Designing a minibinder against YgiN

The target is the quinol monooxygenase YgiN from Streptomyces: MPVVIVAHLMAKPGQEGLVEKVFREAVPEVHAERGCSRYSLHKKAGSDGHFVMVEKWDSEQDLQAHREGAVMARVGKALGAALEGPPDVVVLEALPAGEPGKGAL

The starting binder is: SKKENEEMLSKLDAILKDKDIKLFGKNVVKLNPDIFDEKFVSLYKKAAKAKTDEERYAIMLEILEDKKKLKDLLSIVEFSYKN

The two are predicted to dock like this:
């Protein structure tokens, strides 16, 4: 079953540029991982350091491999002191309605 | 510093006491040989299997001898667990 995730990440003051840089570099690497259907970096509009990752993985197993894998290890190592705390991760249950291309990720 | 060491040990203890986080940490160290060498993996696995708090803490002190790898593990787990 596909898994959809919204992750909120809060950069410490003064670390916003580092967090953005690290994620911009990681995004293409994550796109190459098995089962990555979406890994899309955002910033909360109007914020300085509130980042949001919108993700879709083809399976829970693919998501788990991502969490344990080399790209996330490098990101976690690089950003360990740059974030206010652990990412706030929301795992979503899809409620599809209407057109498949519009009503589901 | 002694305060920093105590903080790292407290975080490692929290990982090792939680069945699910402990398993996640085991997989992270096994799957990332560019960051964690065989000695570190072996020590983590021994600490994860410890039967008493005293045994676990003794092994945690051996893990602390490699502060860089321990800091990396703590950062990775905090960042990636449930992400």
């Amino acid at each position: 079953m596909p898994v959809v995730i919204v992750a909120h990440l809060m950069a410490k003051p003064g670390q916003e540029g580092l967090v953005e840089k690290v994620f911009r570099e990681a995004v293409p690497e994550v796109h190459a991982e098995r089962g990555c259907s979406r890994y899309s970096l955002h910033k909360k509009a109007g914020s300085d350091g509130h980042f949001v990752m919108v993700e879709k993985w083809d399976s829970e197993q693919d998501l788990q491999a991502h969490r344990e894998g080399a790209v996330m290890a490098r990101v976690g190592k690089a950003l360990g002191a740059a974030l206010e705390g652990p990412p706030d991760v929301v795992v979503l249950e899809a409620l599809p309605a209407g057109e498949p291309g519009k009503g589901a990720l | 510093s002694k305060k920093e060491n105590e903080e790292m040990l407290s975080k490692l203890d929290a990982i090792l006491k939680d069945k699910d986080i402990k398993l996640f940490g085991k997989n992270v160290v096994k799957l990332n040989p560019d960051i964690f060498d065989e000695k570190f993996v072996s020590l983590y696995k021994k600490a994860a299997k410890a039967k008493t708090d005293e045994e676990r803490y003794a092994i945690m002190l051996e893990i602390l001898e490699d502060k860089k790898k321990l800091k990396d593990l703590l950062s990775i787990v905090e960042f990636s667990y449930k992400n």

Every structure and binding outcome here is a computer prediction, not a measurement.

1. Problem: Phe79, in the binder's helix 5, nestles among the target's Leu9, Phe23, Met72, Val75, Gly76, Leu83 and Pro87. What does Phe79→Gln do? Solution: Predicted binding is far weaker, with no reliable placement of the binder. This patch is hydrophobic, and a polar amide is probably a poor substitute for a ring that fills it.

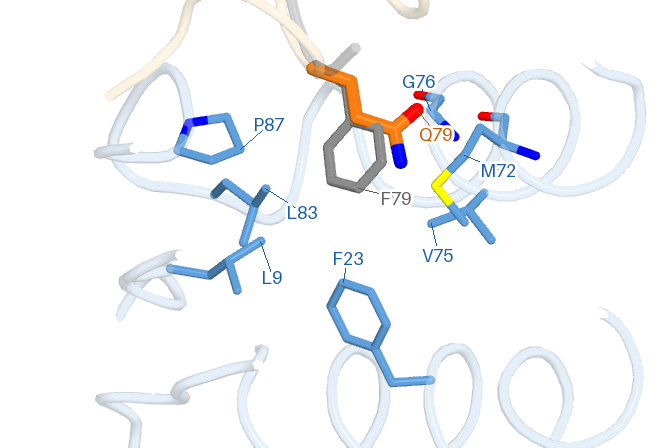
Phe79→Gln on the earlier pose near the target's Phe23, Met72 and Leu83, with the old side chain gray, the new one orange and target residues blue. Each close-up shows one of several predicted models, with close polar atoms joined by dashes; some don't hold up in repeat predictions, and the text doesn't count them.

2. Problem: The binder's loop residues Asn32 and Lys82 hydrogen-bond to the target's Glu68 backbone and Arg67, respectively, while Ile76 in helix 5 rests on the target's Ala73. How does a candidate with Asn32→His, Ile76→Asp and Lys82→Trp fare? Solution: It is predicted to impair binding severely, and its position is uncertain. Putting a charge against nonpolar alanine could be costly, but the swaps cannot be judged separately.

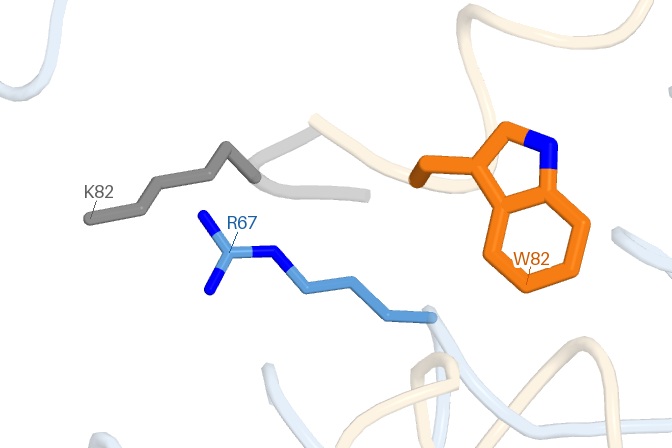
Lys82→Trp on the earlier pose, beside the target's Arg67.

3. Problem: Phe79→Tyr adds a hydroxyl to the binder's ring in the hydrophobic patch around the target's Phe23 and Met72. What follows? Solution: Predicted binding is much weaker, and no dependable complex emerges. The site may lack room for the hydroxyl, or a partner to replace the water it would shed.

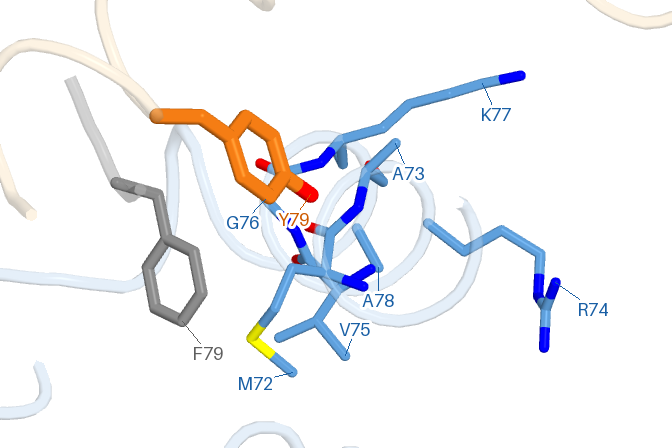
Phe79→Tyr on the earlier pose, by the target's Met72 through Ala78.

4. Problem: The binder's Asn32 bonds to the target's Glu68 backbone, Ser80 in helix 5 grazes the target's Arg67 and Met72, and Lys82 makes a backbone hydrogen bond with that arginine. What comes of Asn32→Asp, Ser80→Ala and Lys82→Glu? Solution: Predicted binding drops sharply, leaving the binder's placement unclear. Aspartate lacks asparagine's side-chain hydrogen-bond donor and brings negative charge near Glu68, though the other swaps may contribute.

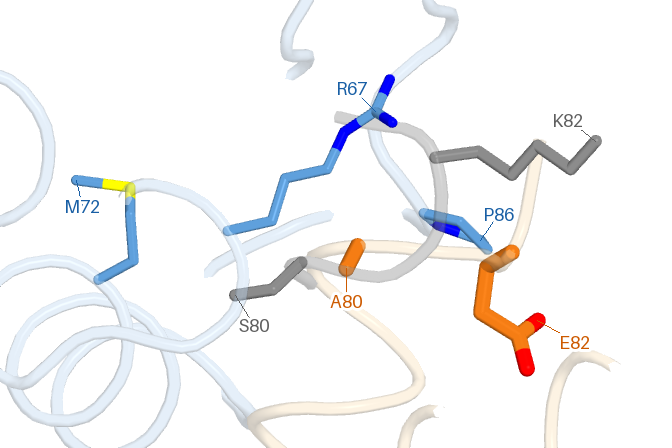
Lys82→Glu and Ser80→Ala on the earlier pose, near the target's Arg67, Met72 and Pro86.

5. Problem: What happens with Asn32→Leu alone, at the binder loop position that bonds to the target's Glu68 backbone? Solution: This swap is predicted to impair binding greatly, and no trustworthy pose results. Leucine is similar in size but has no polar group, which suggests that asparagine's amide helps fix this loop against the target.

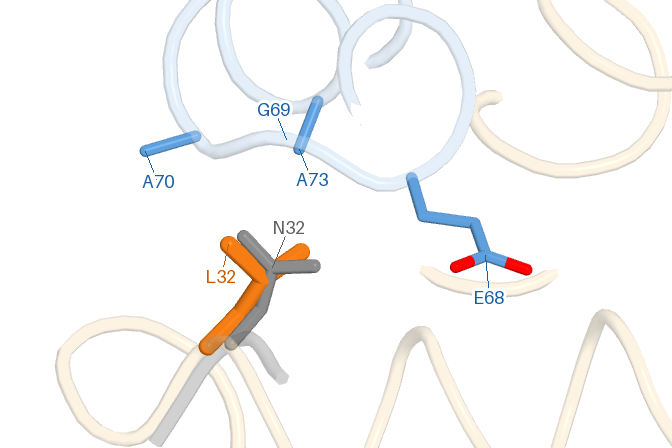
Asn32→Leu near the target's Glu68, Gly69, Ala70 and Ala73.

6. Problem: Ile76, in the binder's helix 5, leans on the target's Ala73. What is the effect of its isomer, Ile76→Leu? Solution: Predicted binding is far weaker, and the binder finds no clear position. Both residues are hydrophobic, so shape may matter: isoleucine branches closer to the backbone and may fit this helix surface more closely.

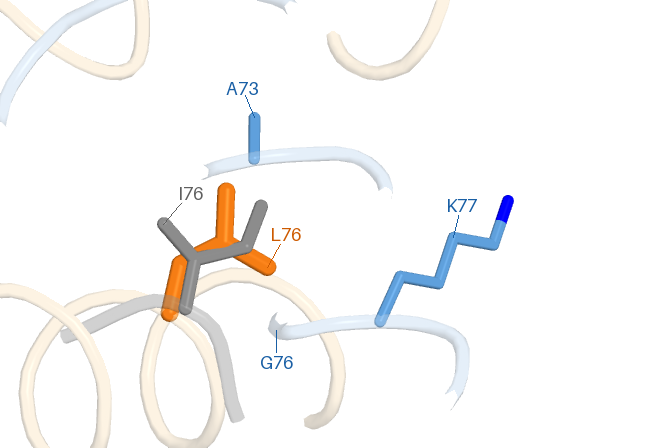
Ile76→Leu beside the target's Ala73, Gly76 and Lys77.

7. Problem: The binder's Phe24, in helix 2, lies against the target's Arg67 and Glu68. In helix 5, Asp72 forms a salt bridge with the target's Lys77, and Glu78 brushes the target's Pro86 and Pro87. What do Phe24→Trp, Asp72→Phe and Glu78→Gln do together? Solution: They are predicted to impair binding heavily, with no reliable pose. Added bulk and lost negative charge are both plausible causes.

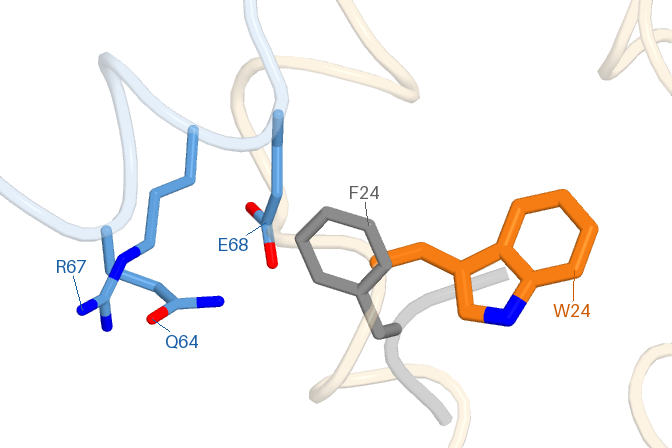
Phe24→Trp on the earlier pose, by the target's Gln64, Arg67 and Glu68.

8. Problem: How does Asp72→Phe fare by itself, replacing the binder's acidic partner for the target's Lys77? Solution: Predicted binding is much weaker, and the arrangement of the complex is uncertain. This swap alone could therefore account for the previous result. A large nonpolar ring probably suits the space beside a charged lysine less well than a small polar group.

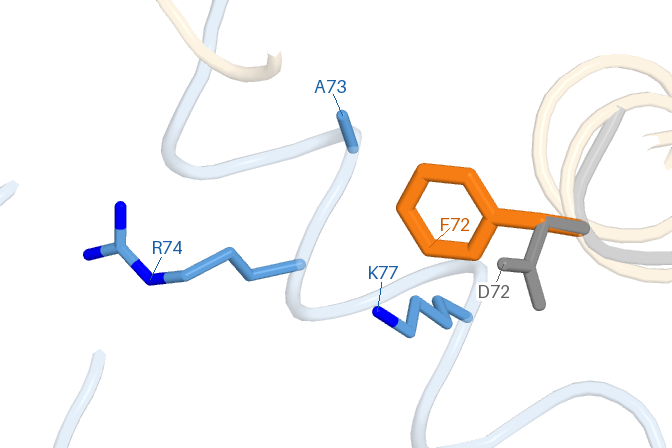
Asp72→Phe on the earlier pose, near the target's Ala73, Arg74 and Lys77.

9. Problem: Leu31, in the binder's helix 2, touches the target's Glu68. What does Leu31→Lys change? Solution: Predicted binding is stronger, and this candidate becomes the best design so far. Lys31 forms a salt bridge with Glu68, likely a better match for an acid than leucine offers. The binder's Asp72 loses its bridge to the target's Lys77, so that pairing appears dispensable.

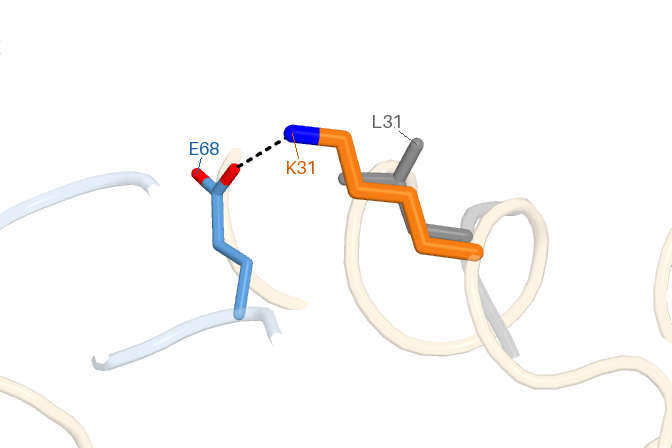
Leu31→Lys beside the target's Glu68.

10. Problem: Asn27, also in the binder's helix 2, touches and hydrogen-bonds to the target's Glu68. With Lys31 in place, what does Asn27→Glu do? Solution: Predicted binding is about the same, and the swap is not kept. Glu27 still touches Glu68 but trades the hydrogen bond for neighboring like charges. The bridge from the binder's Asp72 to the target's Lys77 returns, perhaps offsetting that cost.

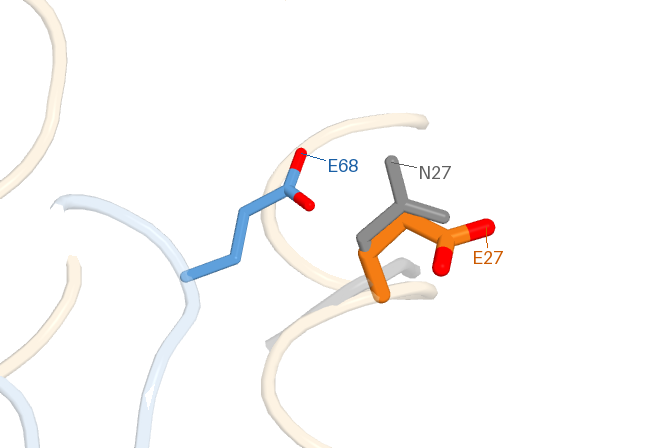
Asn27→Glu beside the target's Glu68.

11. Problem: In the best design so far, the binder's Phe79 meets the target's Leu9, Phe23, Val75, Gly76, Leu83 and Pro87. How does the aliphatic swap Phe79→Leu compare? Solution: It is predicted to impair binding severely, leaving no convincing pose. Alongside glutamine and tyrosine, this suggests that the patch needs phenylalanine's size and flat shape as well as its nonpolar character.

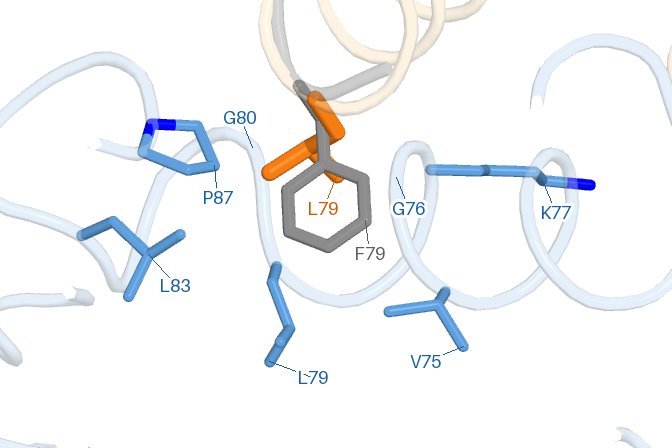
Phe79→Leu on the earlier pose, near the target's Val75, Leu79, Leu83 and Pro87.

12. Problem: At the end of the binder's helix 5, Ser80 only skims the target's Arg67 and Met72. In the following loop, Tyr81 has no steady contact and Lys82 grazes that arginine. What results from Ser80→Trp, Tyr81→Phe and Lys82→Arg? Solution: The candidate is predicted to improve binding and becomes the best design so far, carrying all three swaps forward with Lys31. Trp80 lies against Arg67 and Met72, Phe81 lightly touches the target's Arg67 and Pro86, and Arg82 rests on Pro86 while bonding to the target's Glu84 backbone. The binder's Ser75 gains backbone partners in the target's Gly76 and Lys77, although the binder's Phe24 leaves Arg67. Broader packing may explain the gain, but no single swap can be credited.

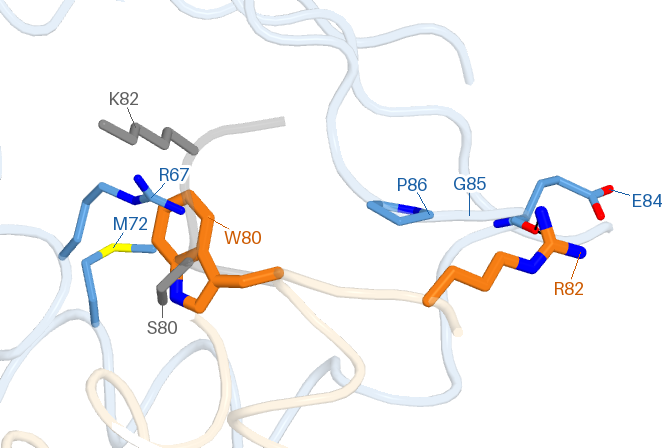
Ser80→Trp and Lys82→Arg near the target's Arg67, Met72, Glu84 and Pro86.

13. Problem: The binder's Leu61, in helix 4, has no steady target contact, Trp80 covers the target's Arg67 and Met72, and Arg82 meets the target's Glu84 and Pro86. What about Leu61→Glu, Trp80→Ser and Arg82→Lys? Solution: Predicted binding is weaker. Glu61 stays clear of the target, Ser80 makes only glancing contact, and Lys82 shifts to the target's Arg67 and Val89. The binder's Ser75 also loses hold of the target's Lys77. Reduced packing is a plausible cause, though the swaps are not separated.

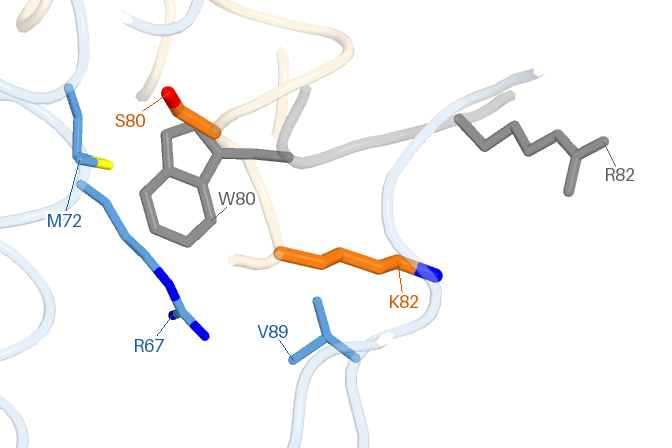
Arg82→Lys and Trp80→Ser near the target's Arg67, Met72 and Val89, with the old binder laid onto the new pose.

14. Problem: What is the effect of Leu61→Tyr, at a position in the binder's helix 4 with no lasting target contact? Solution: Predicted binding falls steeply, and the binder cannot be placed reliably. Interface contacts do not explain this; the larger ring might disturb the binder's own fold.

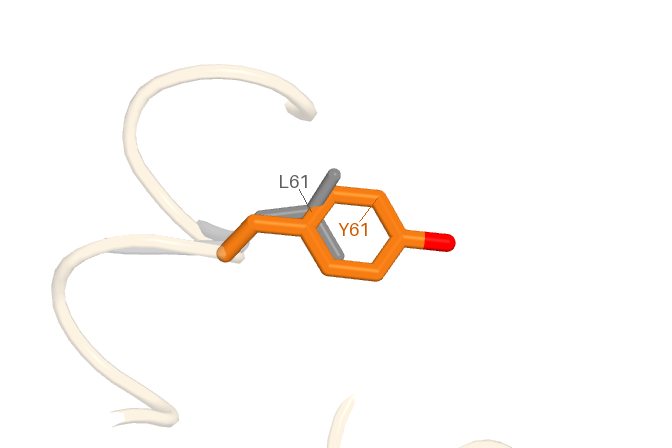
Leu61→Tyr on the earlier pose, with no target residue close enough to draw.

15. Problem: The binder's Trp80 spreads over the target's Arg67 and Met72. How does Trp80→Asn fare? Solution: It is predicted to impair binding greatly. Asn80 hydrogen-bonds to the Met72 backbone, but the tryptophan's packing is gone. The binder's Phe79 also loses Met72, and its Ser75 stops resting on the target's Lys77. A broad ring seems more useful here than an extra hydrogen bond.

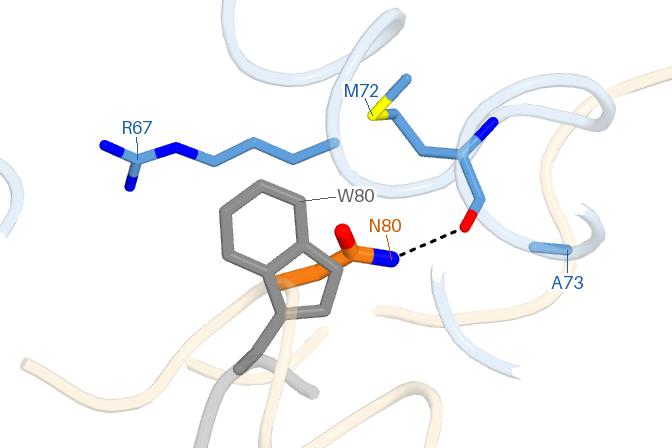
Trp80→Asn near the target's Arg67, Met72 and Ala73.

16. Problem: Ser75, in the binder's helix 5, hydrogen-bonds to the backbone of the target's Gly76, Lys77 and Gly80. The binder's Phe79 fills the hydrophobic patch, and Phe81 skims the target's Arg67 and Pro86. What do Ser75→Leu, Phe79→Tyr and Phe81→His yield? Solution: Predicted binding is far weaker, without a dependable pose. Tyr79 was already damaging alone, and losing serine's hydroxyl may add to the harm.

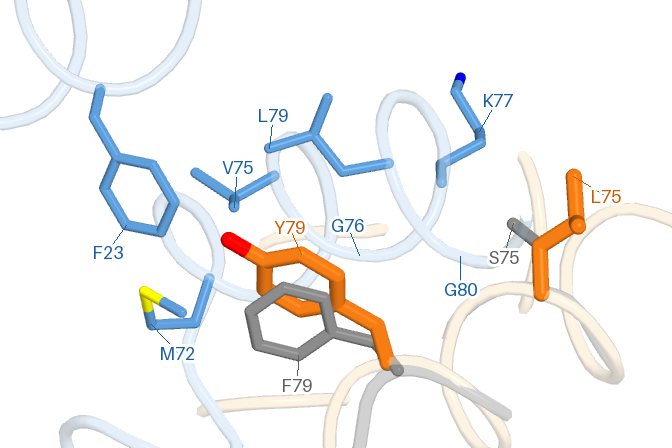
Phe79→Tyr and Ser75→Leu on the earlier pose, near the target's Phe23, Met72, Gly76 and Lys77.

17. Problem: Phe24, in the binder's helix 2, now rests on the target's Glu68. What happens with Phe24→Ile? Solution: Predicted binding is much weaker. Ile24 only brushes the target's Gln64 and Glu68, and the binder's Ser75 loses its bonds to the target's Gly76 and Lys77. The ring may brace the binder so that helix 5 also seats properly.

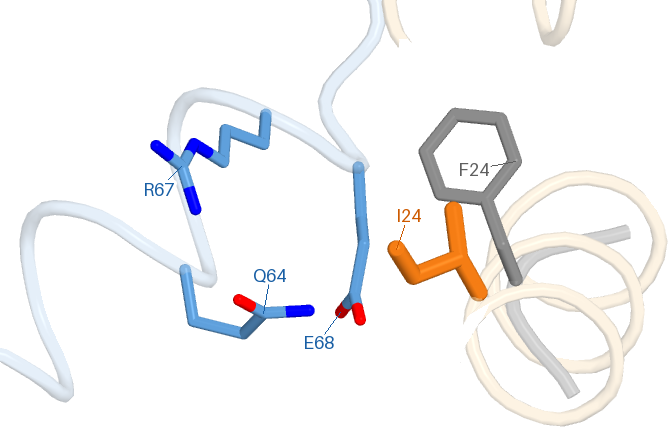
Phe24→Ile near the target's Gln64, Arg67 and Glu68.

18. Problem: Arg82, in the binder's terminal loop, bonds to the target's Glu84 backbone and lies on the target's Pro86. What does Arg82→Met do? Solution: Predicted binding is essentially unchanged, and Arg82 stays. Met82 makes no steady target contact, so arginine's interactions at this edge probably contribute little.

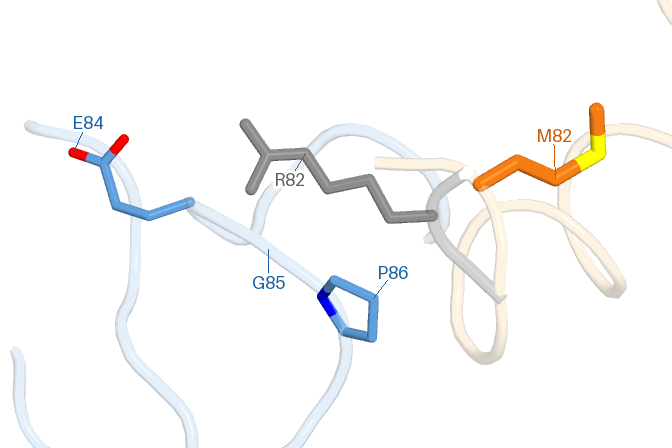
Arg82→Met near the target's Glu84, Gly85 and Pro86.

19. Problem: The binder's Lys31 pairs with the target's Glu68, Ser75 bonds to the target backbone around Lys77, and Glu78 touches the target's Gly80. How does a candidate with Lys31→Arg, Ser75→Val and Glu78→Asn fare? Solution: It is predicted to impair binding severely, and its placement is uncertain. Arginine keeps the positive charge, whereas valine cannot make serine's side-chain hydrogen bonds. That makes Val75 a suspect, though no candidate isolates it.

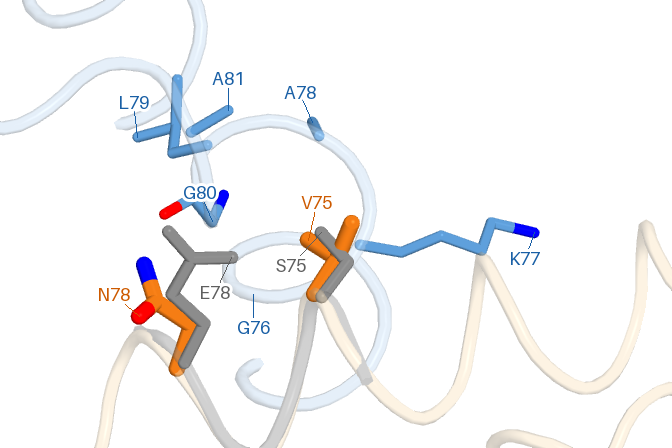
Ser75→Val and Glu78→Asn on the earlier pose, by the target's Gly76 through Ala81.

The best design overall is candidate 12, which carries Leu31→Lys, Ser80→Trp, Tyr81→Phe and Lys82→Arg. Its predicted binding is far stronger than that of the starting binder, and its interface is modelled with confidence.

Its sequence is: SKKENEEMLSKLDAILKDKDIKLFGKNVVKKNPDIFDEKFVSLYKKAAKAKTDEERYAIMLEILEDKKKLKDLLSIVEFWFRN

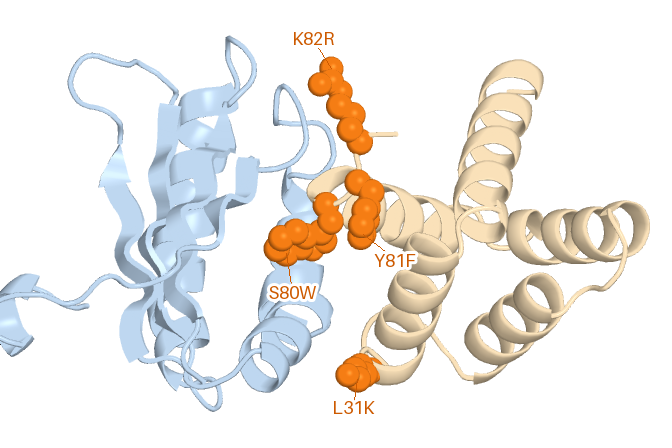
The final complex, with the target pale blue, the binder pale orange and side chains that differ from the start as orange spheres.

Against this target, the predictions favor a nonpolar anchor flanked by well-matched polar contacts. In the binder's helix 5, they favor Phe79 in the patch formed by the target's Phe23, Met72, Val75, Leu79, Leu83 and Pro87, a broad Trp80 over the target's Arg67 and Met72, and Ile76 against the target's Ala73. A small hydrogen-bond donor, the binder's Ser75, appears to suit the nearby target backbone, although it was never changed alone.

Around the target's Glu68, the predictions favor the binder's Phe24 for packing, Lys31 for opposite charge and Asn32 for backbone hydrogen bonds. Binder positions 27 and 82 look more tolerant. The binder changes to avoid are glutamine, tyrosine or leucine at 79, asparagine at 80, leucine at 32 or 76, isoleucine at 24, phenylalanine at 72 and, despite its lack of target contact, tyrosine at 61.